The target was RsmD, a 16S rRNA (guanine(966)-N(2))-methyltransferase from Actinomycetota: MSRIVAGRRGGQRLVMPPHDRTRPTSDRVRESAFNLIAAWAGTAGEPADTQLDRFSFLDLFAGSGAVALEAASRGAGPVVAVEKDAPTASVARRNVSTLGLAVDVVVSSVDAYLAERARRPFDIVWLDPPYALDSDAVARVGARIVESGWLAGDGLIVTERSARDVAPPWPTVLRNTWSRRYGETTLYFATQEVE

The starting binder was this nanobody, numbered sequentially along its chain: QVQLVESGGGLVQAGGSLRLSCAASGLVFRIKSTGWFRQAPGKEREFVAAIRPNGTTRYADSVKGRFTISRDNSKNTQYLQMNSLKPEDTAVYYCAARRRGFSREESAWKYWGQGTQVTVSS

Predicted structure:
């Protein structure tokens, strides 16, 4: 059973797609990720429902929308969730409607979405591709995010990987990197070099 | 780009009050915190106060209870009300803005005004 962890909708349940369509981030890993995001943002001392106020959030490979909805519950906006599988995107939209949070669910492949130039960069970009994508492919998506203007100059990329995977070989522009391991999962963080 | 313009500095007697203003223009949606630093002659620039658009505030210990930071989101303007001023409050006051939450570190703040002089005489 998956739930929003904190913020305006903390504790509320999420509808999940059939298990063979997506692999959800665990509630514990999601909690840890957003605590680390708040620390990076300099807002960890605020109540959870305001920690991401004014931060824009892009959830690539969104699945049920759990990560995007967690961000919105913590005050993020605008929040966009990209999911290519139409039935899975319908589950995400149902969760958005049920929780009354402002998340824009876009039915698109990540490749098609990132092929366009961003109108505005995002402060935080979450990247949780299916396990079938290797770490080189993850890094190439990271490169596309930067090249097409989707990440703010001081923005943050977060990706969740199996602890057995090697770290994504980020392009040199994403120089500031760190990680945290939680059992079988590692969260990777990357920022651009700020000129 | 974000531009910051201060006003309201001047000369005041000890015990008096001044109100500083800082108007932000440009790409203001990128700003997550705004605040004030000050620099007395021969000293490093030091943190005074900060505010987030949601109204959350932080103050340096030396000004708590005497200074109040506030903002008008519709005008993208922040204010520093300075009461019970002391000669040691004499400094150039700089408006600052950053693209993250609070920090007391000068180097974490990206946008700066040109500064306004506050002089408190005994």

All structures and binding changes here are computed predictions, not measurements.

The first step, R104P, replaced an arginine in the binder's CDR3 that had no consistent contact with the target. It left the nanobody a far weaker predicted binder, so the starting design remained the reference, the best design so far. The variant could not be placed reliably on the target. Lost contacts don't explain this, but proline may have distorted the loop.

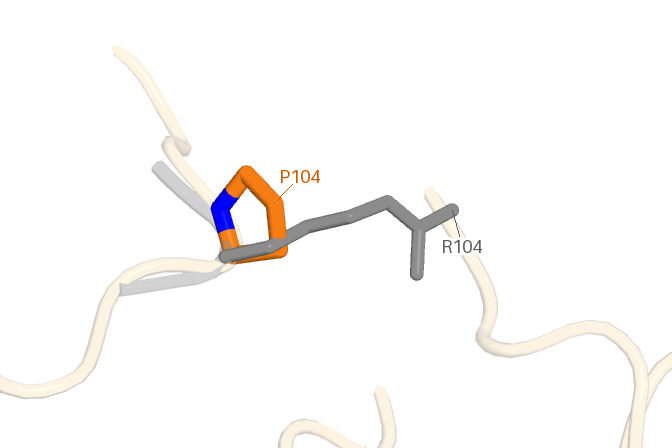
R104P overlaid on the reference pose, with the old side chain gray and the new one orange; target residues, blue in close-ups, are too distant to appear. In every panel, a dashed line is a polar contact in that particular model; the text goes by what most predictions agree on, which may be fewer bonds.

R52V/P53H/R100M changed three contacting residues. Binder R52 had formed a salt bridge with target E46, P53 had rested against target R54, and R100 against target W40 and A41. The variant's predicted hold was far weaker, and it was dropped. No dependable binding arrangement emerged. Losing two arginines, both hydrogen-bonded to the target's backbone, plausibly hurt, though no substitution can be singled out.

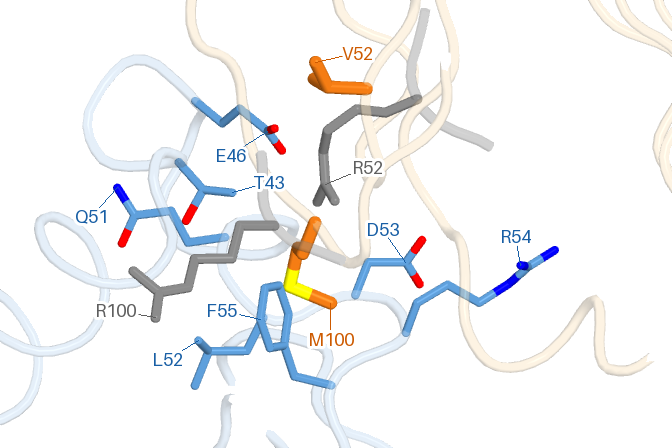
R100M and R52V overlaid on the reference pose, with target E46, D53, R54 and F55.

In F29K/T56P/R100K, the original residues had touched target R120, E46 and the W40–A41 pair, respectively. This variant was predicted to perform far worse than the reference, and its placement was uncertain. A lysine at binder position 29 might repel target R120, but the proline or the loss of R100 could matter as much.

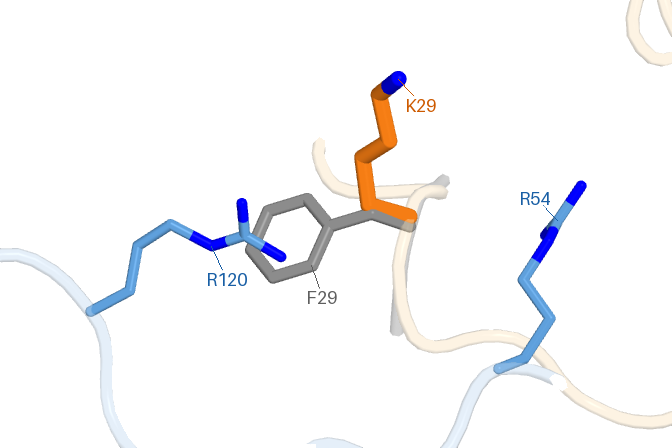
F29K overlaid on the reference pose, with target R54 and R120.

K32I replaced a CDR1 lysine that lay against target R54 and F55 and formed a salt bridge with D123. It made for a much weaker predicted binder, with no well-defined complex. Isoleucine offers hydrophobic surface but lacks lysine's reach and charge, suggesting that the link to target D123 mattered.

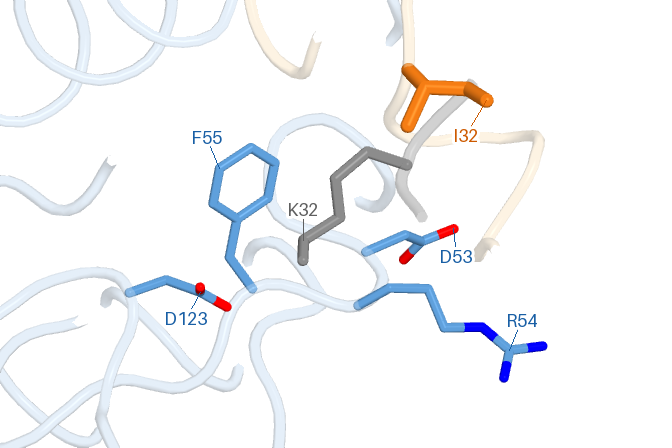
K32I beside target D53, R54, F55 and D123.

G101D changed a CDR3 glycine whose backbone hydrogen-bonded to that of target A41. The binder's modelled hold became far weaker, and its position on the target was unresolved. Two backbones this close may leave little room for a side chain, or require angles that glycine adopts most easily.

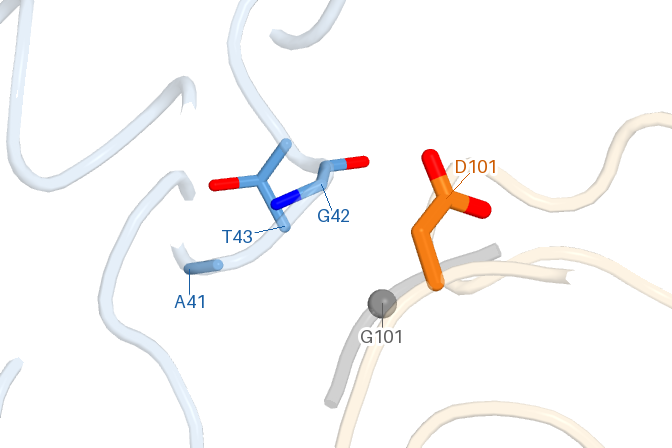
G101D beside target A41, G42 and T43.

Next came F29D/R52T/P53I, at binder positions that had contacted target R120, E46 and R54, respectively. In the prediction it fared far worse than the reference, yielding no trustworthy contacts. Any attraction between the new aspartate and target R120 apparently could not offset the combined loss of an aromatic ring, a salt bridge and proline's rigidity.

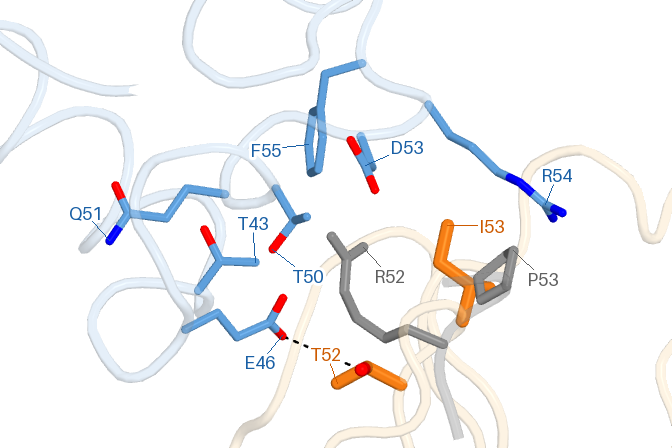
R52T and P53I beside target E46, T50, D53 and R54.

F29Y added a hydroxyl to the CDR1 ring lying against target R120. It produced a far stronger predicted binder and became the reference. Tyrosine kept that packing, while binder R100 gained a salt bridge to target D154 and a hydrogen bond to its backbone. Backbone hydrogen bonds from binder I31 to target R54 and binder F102 to target G42 disappeared. The local contact doesn't explain the gain, which may reflect a shift in how the loops sat.

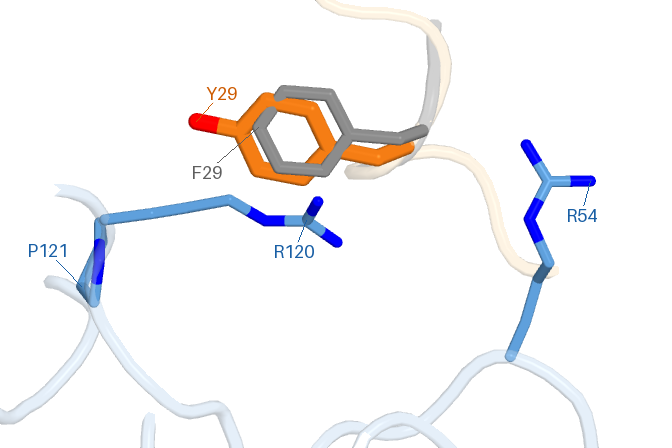
F29Y beside target R54, R120 and P121.

On that background, R52S/N54S/G101E altered the binder's salt-bridge partner for target E46, an asparagine against target T50 and D53, and the glycine paired with target A41. The predicted hold was much weaker, and the variant was set aside without a credible binding geometry. Shorter CDR2 side chains may have lost their partners while glutamate crowded CDR3, but these effects cannot be separated.

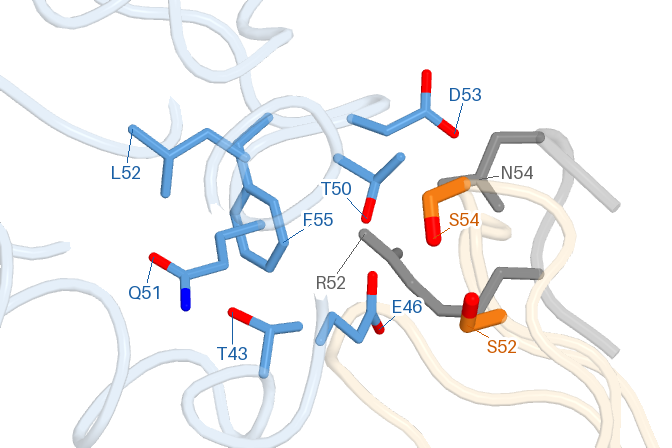
R52S and N54S overlaid on the reference pose, with target E46, T50 and D53.

R99T replaced a CDR3 arginine that formed a salt bridge with target D154. It performed better than the reference in the prediction and was carried forward with F29Y. Threonine still touched D154, now with a hydrogen bond. Since binder R100 already paired with that aspartate, a compact polar neighbour may have fitted better than a second long, positive side chain.

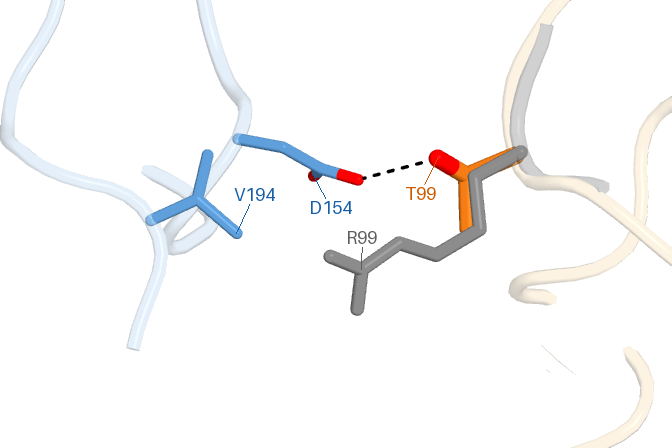
R99T beside target D154 and V194.

K32D/G101E/F102W changed the lysine bridging to target D123, the glycine bonded to target A41, and a phenylalanine that only grazed target G42. The result was a far weaker predicted binder with no reliable placement. The charge reversal probably set one aspartate against another, although the two CDR3 substitutions could also have contributed.

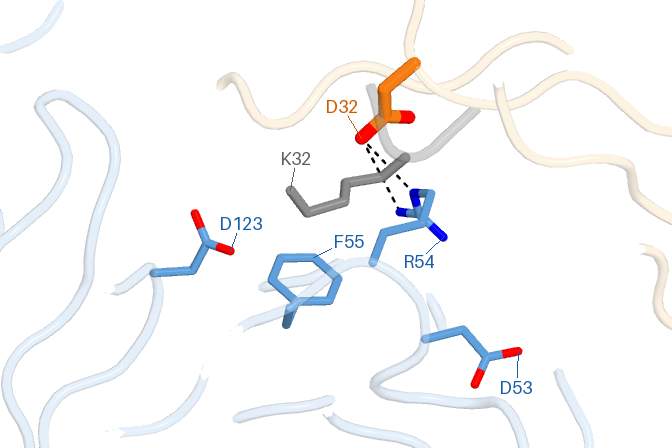
K32D beside target D53, R54, F55 and D123.

G101Y put an aromatic residue in place of the glycine paired with target A41. The computed hold was far weaker, and the complex was poorly defined. Uncharged tyrosine had now failed just as aspartate had, pointing to limited space or backbone geometry more than to charge.

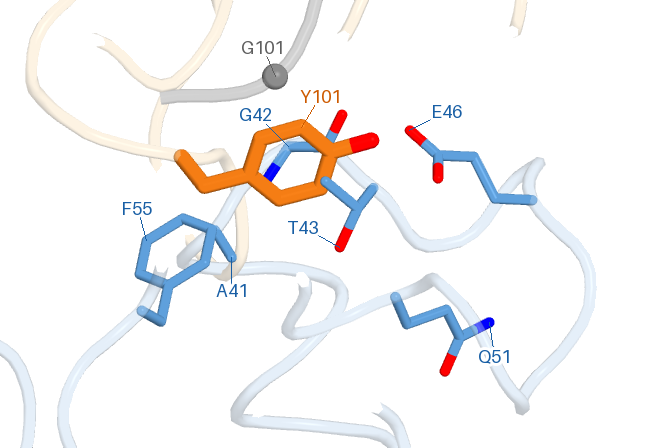
G101Y overlaid on the reference pose, with target A41, G42, T43 and E46.

T56V swapped a hydroxyl for a methyl group at a CDR2 position that by now made no persistent target contact. Predicted performance was on par with the reference, which stayed unchanged. Valine settled against target E46, but a small hydrophobic contact with a charged residue presumably added little.

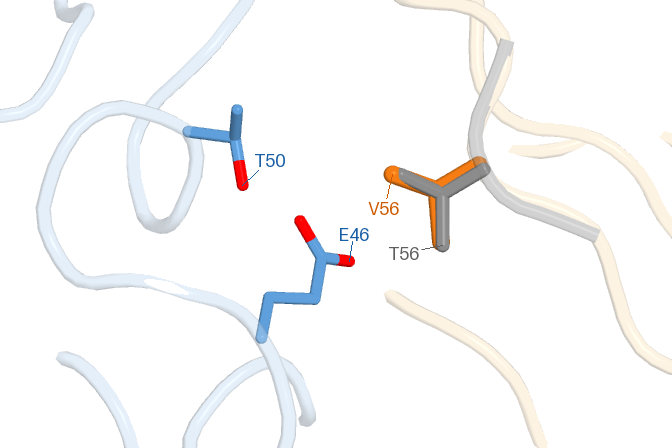
T56V beside target E46 and T50.

Y29G removed the binder's ring from beside target R120. It left a weaker predicted binder and was not kept. Glycine merely brushed target R54, while binder N54 lost its packing on target T50 and gained a hydrogen bond to D53. The likely cost was the flat aromatic surface, a good partner for arginine.

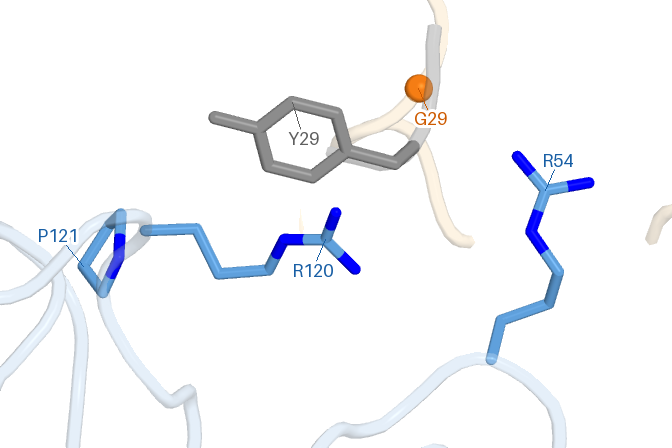
Y29G beside target R54, R120 and P121.

V28I enlarged a CDR1 residue that scarcely reached target R54. The predicted hold was essentially unchanged, so valine stayed. Isoleucine hydrogen-bonded to R54 through its backbone, an interaction that probably had little need of the larger side chain.

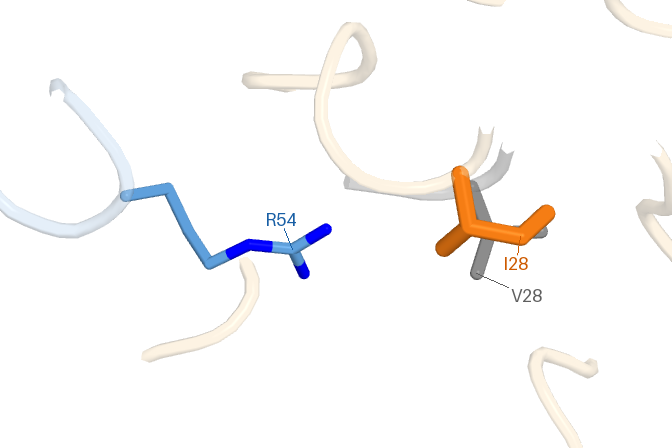
V28I beside target R54.

P53Y/N54A/T56V reworked CDR2, where binder P53 had touched target R54, N54 had touched target T50 and D53, and T56 had no regular partner. The variant was predicted to outperform the reference and replaced it. Y53 lay against target R54, the backbones of Y53 and A54 hydrogen-bonded to target D53, and V56 met target T50. Binder R52 gained a salt bridge to D53, I31 regained its bond to R54, and binder R71 no longer sat near that like-charged arginine. Replacing proline frees a backbone NH, which may have helped the loop engage D53. T56V alone had been neutral, but the gain belongs to the combination.

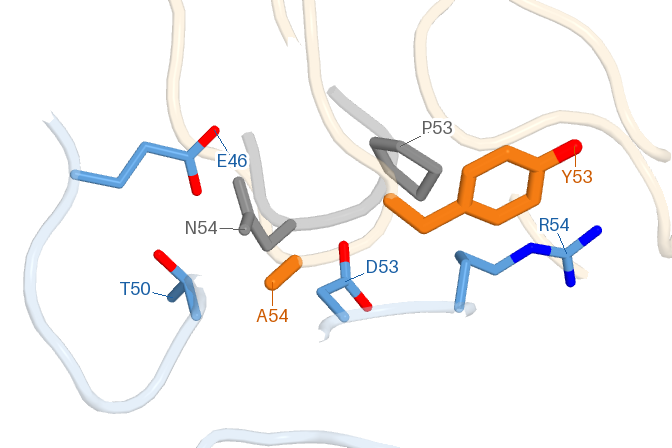
N54A and P53Y beside target E46, T50, D53 and R54.

Y29F/Y53Q/A54N changed the tyrosine against target R120 and P121, the tyrosine against target R54, and the alanine against target T50 and D53. It left a far weaker predicted binder and was discarded. Binder F29 retained only R120, Q53 kept R54 but lost the backbone bond to D53, and N54 bonded to D53 but lost T50. Binder V28 and I31 lost their bonds to target R54, and R52 its bridge to D53, though F102 regained its bond to target G42. Together, the substitutions seem to have loosened both CDR1 and CDR2.

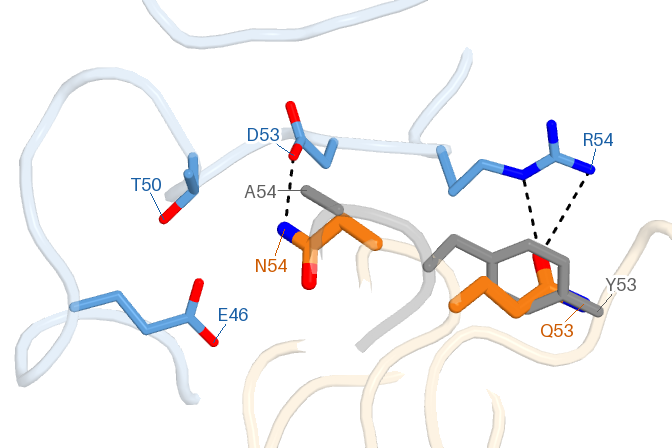
A54N and Y53Q beside target E46, T50, D53 and R54.

The best design overall carried F29Y/P53Y/N54A/T56V/R99T, with a confidently modelled interface and far better predicted binding than the start: QVQLVESGGGLVQAGGSLRLSCAASGLVYRIKSTGWFRQAPGKEREFVAAIRYAGVTRYADSVKGRFTISRDNSKNTQYLQMNSLKPEDTAVYYCAARTRGFSREESAWKYWGQGTQVTVSS

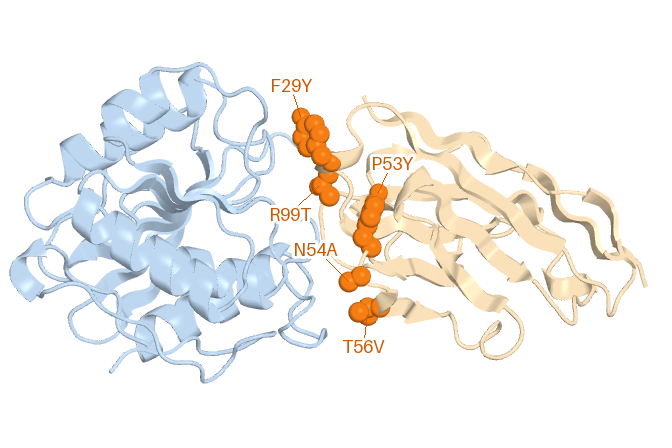
The final complex, with the target pale blue, the binder pale orange and side chains that differ from the start as orange spheres.

Against this target, the predictions favor positive side chains that reach specific acidic partners: binder K32 for target D123, R52 for E46 and D53, and R100 for D154. Of these, only K32 was changed alone. More charge was not always better, since threonine beat arginine at binder position 99.

They also favor tyrosine at binder position 29, against target R120 and P121, and a CDR2 whose backbone can hydrogen-bond to target D53, as it did with Y53, A54 and V56 together. Binder positions 28 and 56 tolerated conservative swaps. The changes to avoid are stripping the ring from position 29, removing the positive charge at 32, placing proline at 104, and adding a side chain at 101, where glycine pairs with the backbone of target A41.